# Editing a nanobody against a Bacillota sigma factor

The target was an RNA polymerase sigma factor from Bacillota, possibly a single domain of it: MLLKPQTPEMLLEEKQFQEQVYAVVMKLPEKQAKRIYARYYLGMTVNEIAEVEGVDPSRVRDSIRRGLKQLVKYF

The starting nanobody, numbered sequentially rather than by an antibody scheme, was: QVQLVESGGGLVQAGGSLRLSCAASGIDFSGNIVAWYRQDPGKQRALVARILDSGSTNYDDSVKGRFTISRDNAKNTVHLQMNSLKPEDTAVYYCNAFNYLGMIHYWGQGTQVTVSS

Predicted starting complex, target first:
């Protein structure tokens, strides 16, 4: 059965999938996992994450984008 | 040993106000993300308000304009000023500290807020 894929952002926001999705997110490289957790579980903006980490926001944004692309493989 | 202790909950009439407090020992709120969550009967905990070490805040839409989160890092306390309370605000409120570097959450035991009509 082929379903039209939901975006990774929508899946991370669905309460029923949060625990299953959390386990998959934590399989990503550590920085990607932390950033996605902060962005989608904690609701932090890219700028807030960058501020907390002391890095350029573009690096956080690009890292999250790469991590979300990897998550598509599992959904 | 880390402890977060909430206080200031109780019974209040609709339209009233409460001020919740959270005091930490064993960790400093400085350098941590601090938040208030609520838990309705039969539901999972939901974010009410968050405050970063920078002072940046985020609120659930249902409480925006009525609730104010604040932190006092020198006293190692965080507060939630709850104004214009509604019966829908009835819940157990939890203080949460999140250490981003270690990916560790610390939780209090919760304080009951009950708003009567």
């Amino acid at each position: 059965m082929l379903l039209k894929p939901q975006t990774p952002e929508m899946l991370l926001e669905e309460k029923q999938f949060q625990e299953q999705v959390y386990a998959v997110v934590m399989k990503l490289p550590e920085k990607q996992a932390k950033r996605i957790y902060a962005r989608y579980y904690l609701g932090m903006t890219v700028n807030e994450i960058a501020e907390v980490e002391g890095v350029d926001p573009s690096r956080v944004r690009d890292s999250i984008r790469r991590g979300l692309k990897q998550l598509v493989k599992y959904f | 040993q880390v402890q977060l202790v909430e206080s200031g909950g109780g019974l209040v009439q609709a339209g009233g106000s409460l001020r919740l407090s959270c005091a930490a020992s064993g960790i400093d709120f400085s350098g941590n993300i601090v938040a208030w969550y609520r838990q309705d009967p039969g539901k999972q905990r939901a974010l009410v308000a968050r405050i970063l070490d920078s002072g940046s805040t985020n609120y659930d839409d249902s409480v925006k304009g009525r609730f104010t989160i604040s932190r006092d890092n020198a006293k190692n306390t965080v507060h939630l000023q709850m104004n214009s309370l509604k019966p829908e605000d009835t819940a157990v409120y939890y203080c949460n500290a999140f250490n981003y570097l270690g990916m560790i959450h610390y939780w209090g035991q919760g304080t009951q807020v009950t708003v009567s009509s």

All structures and outcomes described here are computed predictions, unverified by measurement.

## Round 1: arginine in place of Ser56

Arginine in place of Ser56, in the binder's CDR2 loop, gave a worse predicted binder. Serine had only grazed target Glu48, whereas arginine formed a salt bridge with it and hydrogen-bonded to the backbone of target Gly43. However, the pose shifted. Despite other new contacts, the binder lost the Arg50 bond to target Gly43, Leu52 packing against target Glu48, and the Ser54 bond to target Glu51. These losses probably outweighed the gains.

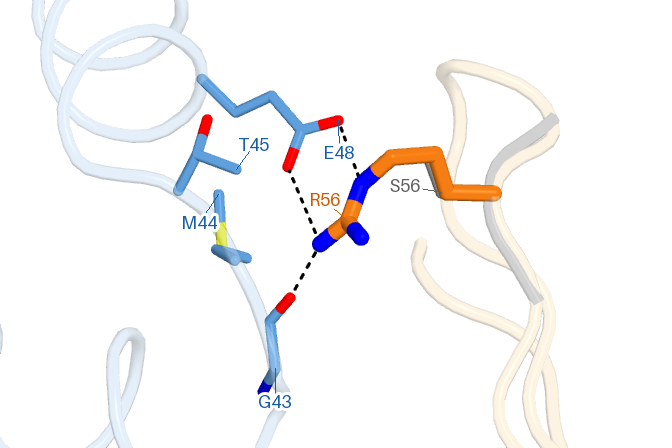
Arginine (orange) in place of Ser56 (gray), with target Gly43, Met44, Thr45 and Glu48 in blue. Here and below, any dashes link polar atoms that lie close in one sampled model; the description keeps to bonds found in a majority of the models.

## Round 2: leucine in place of Phe98

The variant with leucine in place of Phe98, in CDR3, lost predicted affinity. Phenylalanine had rested against target Tyr37 and Leu42, while leucine scarcely reached Leu42. Binder Tyr100 gained contact with target Lys34, but this apparently could not replace a broad aromatic face.

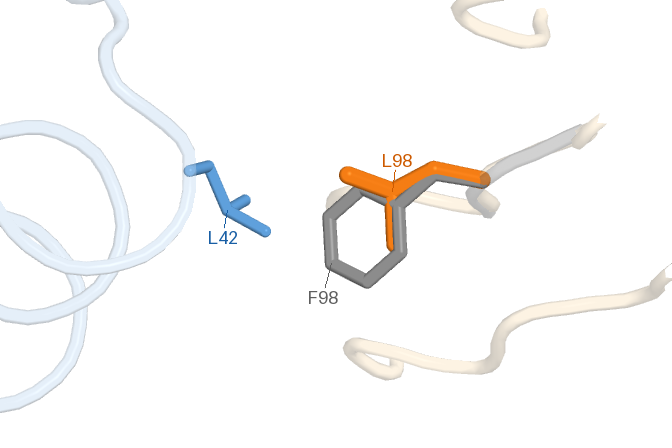
Leucine in place of Phe98, with target Leu42.

## Round 3: edits at Leu52, Phe98 and Tyr100

Phenylalanine in place of Leu52, arginine in place of Phe98 and histidine in place of Tyr100 were predicted to make the nanobody bind far worse. Leu52 had lain against target Glu48, Phe98 against target Tyr37 and Leu42, and Tyr100 against target Ala38, Val52 and Glu53. No reliable pose emerged, and no single edit could be blamed.

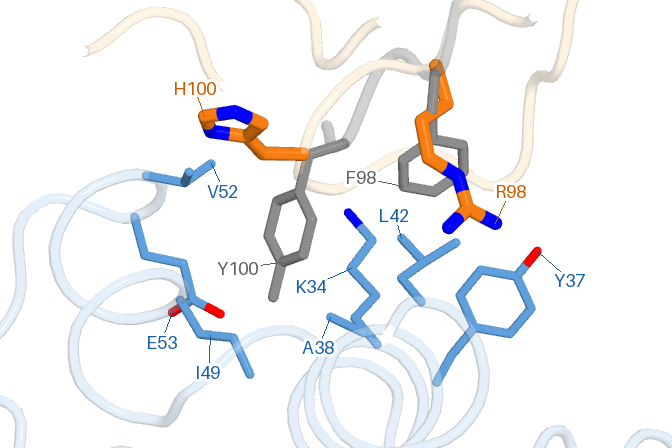
Histidine in place of Tyr100 and arginine in place of Phe98, overlaid on the parent pose with target Tyr37, Leu42 and Glu53.

## Round 4: isoleucine in place of His105

Isoleucine in place of His105, in CDR3, produced a worse modelled binder. A hydrogen bond to target Tyr37 gave way to nonpolar packing, while binder Asn58 gained contact with target Glu48. Packing alone seemed a poor substitute for histidine's polar ring.

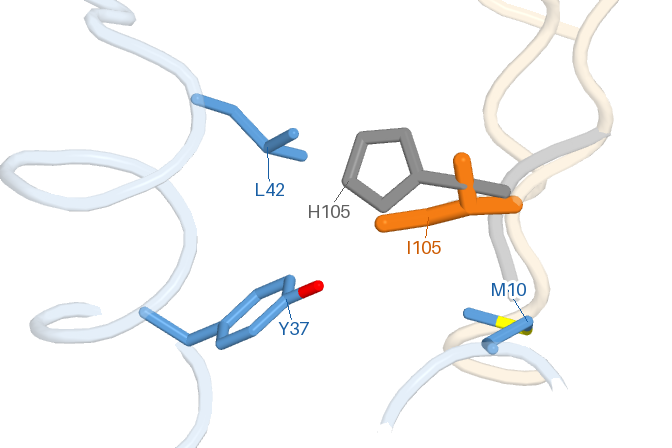
Isoleucine in place of His105, with target Met10, Tyr37 and Leu42.

## Round 5: leucine in place of Ile33

The variant with leucine in place of Ile33, in CDR1, showed a loss of predicted affinity. Isoleucine had packed against target Met44, and leucine reached both Met44 and Val52. The contacts did not explain the loss.

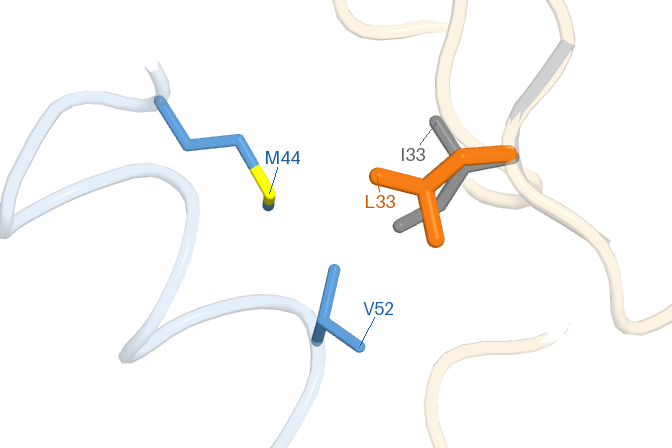
Leucine in place of Ile33, with target Met44 and Val52.

## Round 6: edits at Asn58, Phe98 and Tyr100

Leucine in place of Asn58, tyrosine in place of Phe98 and arginine in place of Tyr100 made computed binding far worse. The variant could not be placed confidently. Removing the Tyr100 ring, whose hydroxyl could serve its hydrogen bond to target Glu53, was a plausible cause, but that edit was not tested alone.

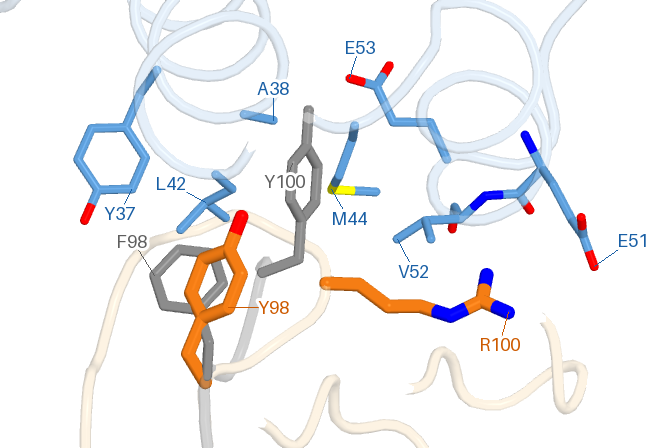
Arginine in place of Tyr100 and tyrosine in place of Phe98, overlaid on the parent pose with target Tyr37, Leu42 and Glu53.

## Round 7: edits at Arg50, Leu52 and Ser56

Tyrosine in place of Arg50, proline in place of Leu52 and tyrosine in place of Ser56 gave a far worse predicted binder. Arg50 had hydrogen-bonded to the backbone of target Leu42 and Gly43, while the other two lay by target Glu48. No dependable pose remained. Lost bonds, added bulk or a proline-distorted CDR2 could each have contributed.

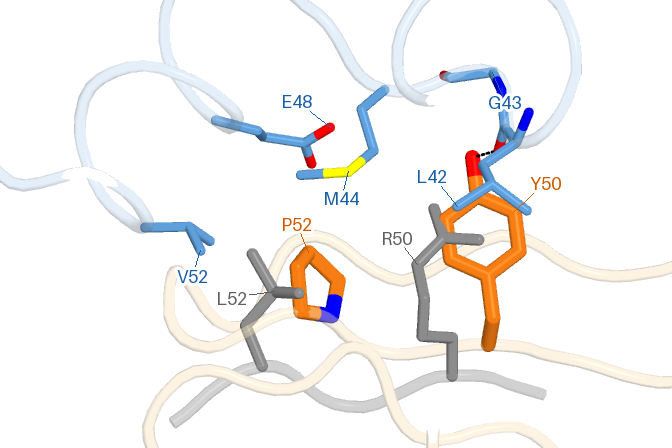
Tyrosine in place of Arg50 and proline in place of Leu52, with target Leu42, Gly43 and Glu48.

## Round 8: edits at Arg50, Ser54 and Tyr100

With histidine in place of Arg50, phenylalanine in place of Ser54 and histidine in place of Tyr100, predicted affinity fell steeply. The original residues had hydrogen-bonded to the target's backbone, Glu51 and Glu53, respectively. With all three replaced, the pose was uncertain and their effects were inseparable.

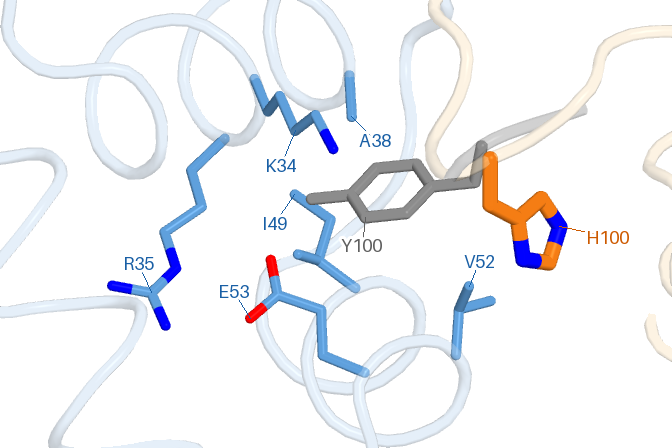
Histidine in place of Tyr100, overlaid on the parent pose with target Ala38, Val52 and Glu53.

## Round 9: glutamate in place of Leu52

Glutamate in place of Leu52, in CDR2, was predicted to make the nanobody bind far worse. Leucine had packed against target Glu48, and the variant found no convincing pose. A carboxylate there probably both removed nonpolar contact and repelled the acidic target helix bearing Glu48 and Glu51.

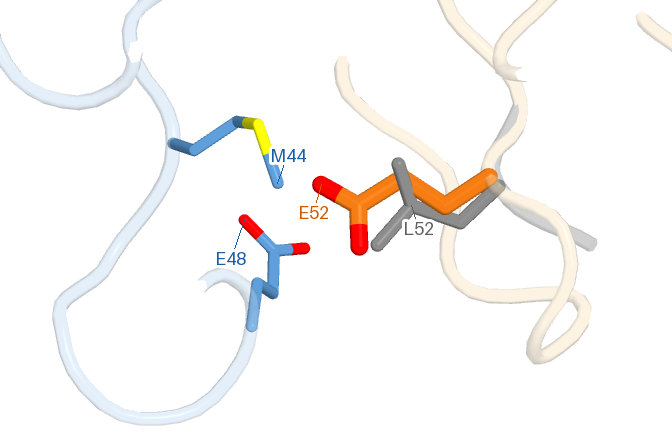
Glutamate in place of Leu52, overlaid on the parent pose with target Met44 and Glu48.

## Round 10: serine in place of Asn58

Serine in place of Asn58, in CDR2, gave a better predicted binder. Asparagine had only brushed target Gly43, whereas serine hydrogen-bonded to target Glu48. Pairing a small hydroxyl with a carboxylate apparently outweighed the loss of binder Arg50's bond to target Gly43. This variant replaced the starting design as the parent sequence.

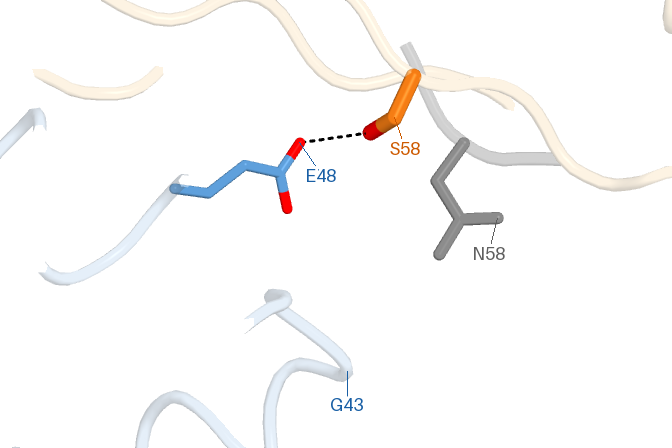
Serine in place of Asn58, with target Gly43 and Glu48.

## Round 11: serine in place of Leu101

The variant with serine in place of Leu101, in CDR3, gained predicted affinity and became the parent sequence. Both residues bonded to target Lys34 through their backbone, so the contacts did not explain the gain. A small polar side chain may have suited a site where leucine found no target surface to cover.

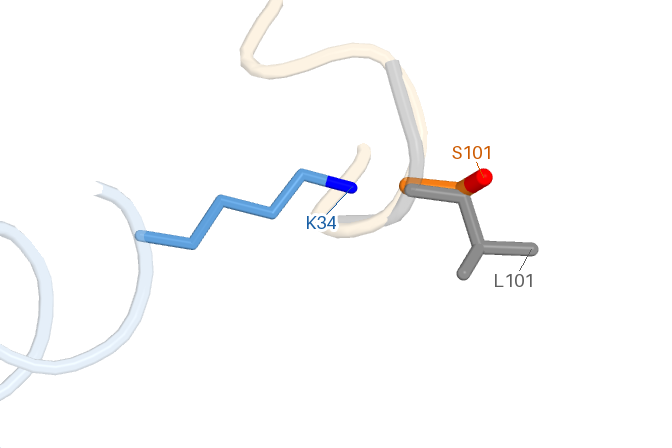
Serine in place of Leu101, with target Lys34.

## Round 12: lysine in place of His105

Lysine in place of His105 made modelled binding worse. Lysine kept a hydrogen bond to target Tyr37 and added packing against it. Taken with the isoleucine result, this suggested that histidine's compact, rigid ring mattered beyond simply supplying a bond.

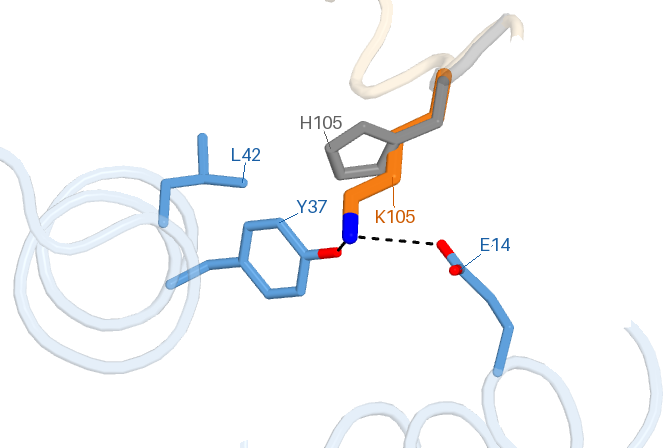
Lysine in place of His105, with target Glu14, Tyr37 and Leu42.

## Round 13: glutamate in place of Gly31

Glutamate in place of Gly31, in CDR1, brought essentially no change in predicted binding. Neither residue touched the target steadily, although the bond from binder Ser58 to target Glu48 disappeared. The edit was not kept.

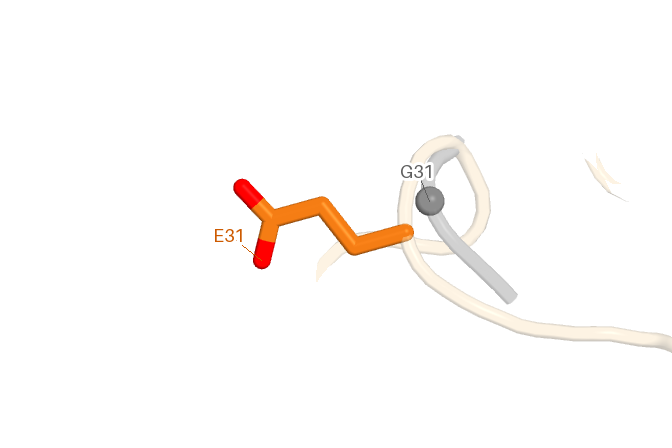
Glutamate in place of Gly31, with no target residue close enough to draw.

## Round 14: edits at Phe29, Asp53 and Phe98

The variant with leucine in place of Phe29, proline in place of Asp53 and tyrosine in place of Phe98 gained predicted affinity. Position 29, in CDR1, made no steady contact before or after, while Pro53, in CDR2, newly grazed target Val52. Tyr98 preserved the aromatic packing against target Tyr37 and Leu42, and binder Met103 gained contact with target Met26.

Removing a negative charge near the acidic helix may have helped, but no edit was isolated. All three entered the parent sequence.

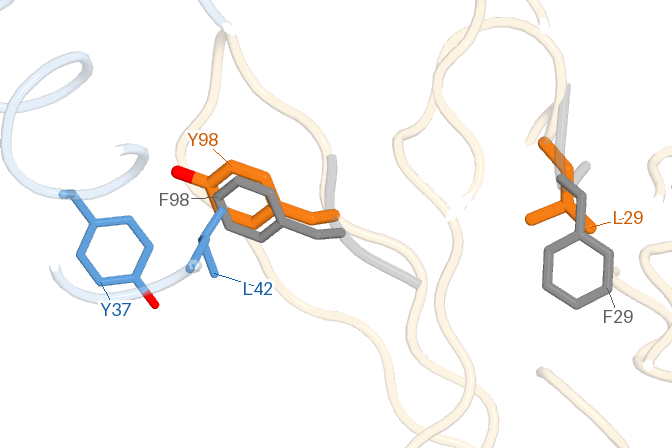
Tyrosine in place of Phe98 and leucine in place of Phe29, with target Tyr37 and Leu42.

## Round 15: arginine in place of Gly102

Arginine in place of Gly102, in CDR3, was predicted to leave the nanobody binding about as before. Like glycine, it found no lasting partner on the target, and it was not carried forward.

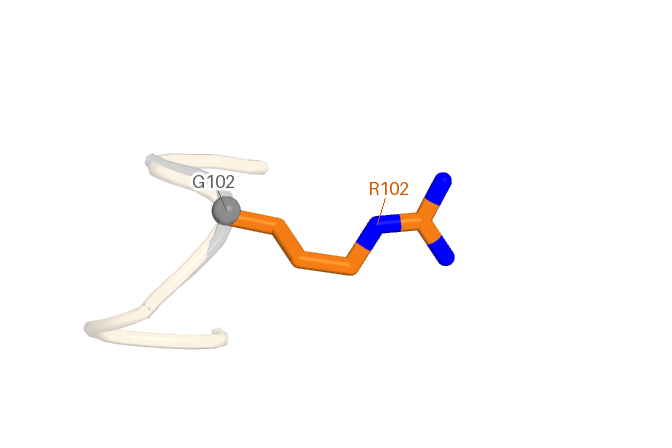
Arginine in place of Gly102, with no target residue within drawing range.

## Round 16: edits at Gly31, Asn99 and Gly102

Glutamate in place of Gly31, aspartate in place of Asn99 and arginine in place of Gly102 produced no clear change in computed binding. None of these positions engaged the target steadily before or after, so the new charges probably faced solvent. The parent sequence stood.

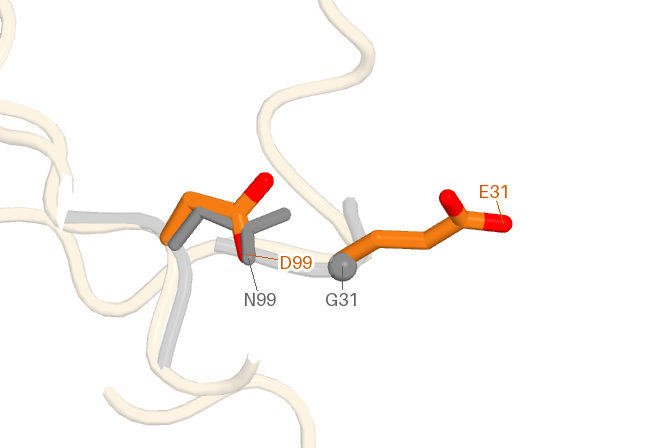
Glutamate in place of Gly31 and aspartate in place of Asn99, with no target residue near enough to show.

## Round 17: glutamate in place of Gly31

The variant with glutamate in place of Gly31, now made from the updated parent sequence, roughly matched it in predicted affinity. Again neither residue held a target contact, and glycine stayed.

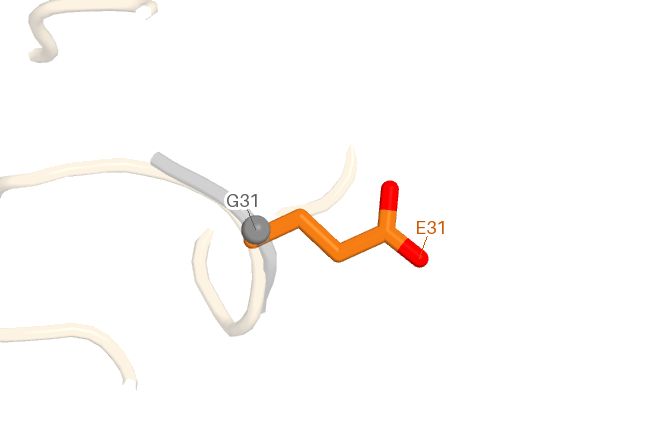
Glutamate in place of Gly31, with no target residue close enough to appear.

## Round 18: isoleucine in place of Tyr98

Isoleucine in place of Tyr98 made predicted binding far worse and was not kept. It retained contact with target Leu42 but lost target Tyr37, while binder Met103 exchanged target Met26 for Leu42. As with leucine earlier, an aliphatic side chain seemed unable to span the patch that a ring had covered.

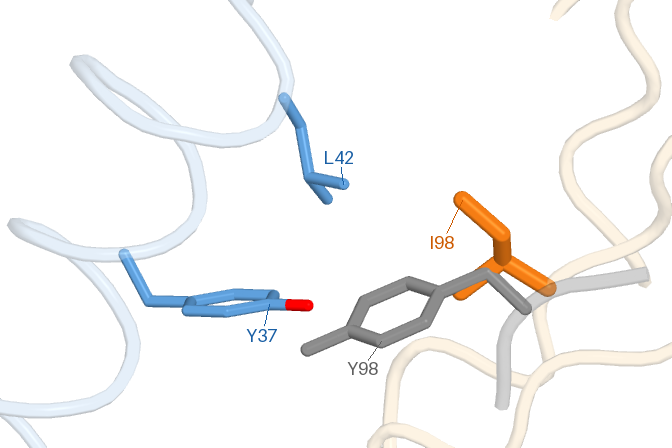
Isoleucine in place of Tyr98, with target Tyr37 and Leu42.

## The resulting design and the target's preferences

The best design came from round 14 and was predicted to bind far better than the start, with a confidently modelled interface. Its retained edits gave it Leu29, Pro53, Ser58, Tyr98 and Ser101.

Its sequence was: QVQLVESGGGLVQAGGSLRLSCAASGIDLSGNIVAWYRQDPGKQRALVARILPSGSTSYDDSVKGRFTISRDNAKNTVHLQMNSLKPEDTAVYYCNAYNYSGMIHYWGQGTQVTVSS

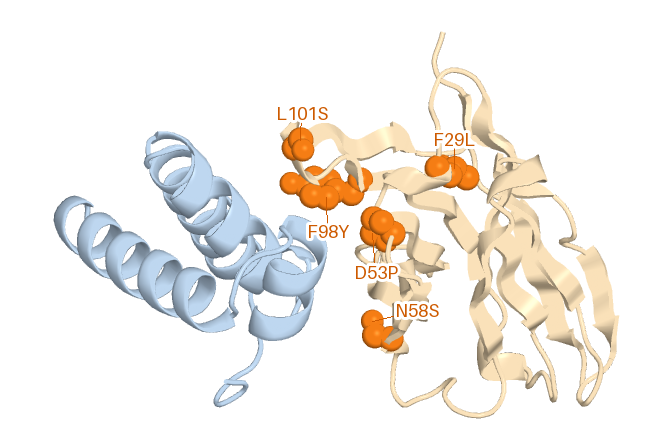
The final complex, with the target pale blue, the binder pale orange and the changed side chains as orange spheres.

In CDR3, the predictions favored an aromatic ring at 98 across target Tyr37 and Leu42, and histidine at 105 bonded to target Tyr37. Serine was preferred to leucine at 101, whose backbone held target Lys34. The best design also kept Tyr100 against target Lys34, Val52 and Glu53, and Met103 against target Met26, Lys34 and Tyr37, though neither was tested alone.

In CDR1 and CDR2, the predictions favored isoleucine at 33 against target Met44 and Val52, nonpolar leucine at 52, and small hydroxyl side chains along the acidic helix. Binder Ser54 and Ser56 bonded to target Glu51, and binder Arg50 to the backbone of target Leu42. Serine was favored at 58, although its bond to target Glu48 was not among the final contacts.

The predictions argued against an acid at 52, arginine at 56, aliphatic residues at 98, and replacing several interface residues at once. Charges added away from the interface brought no expected benefit.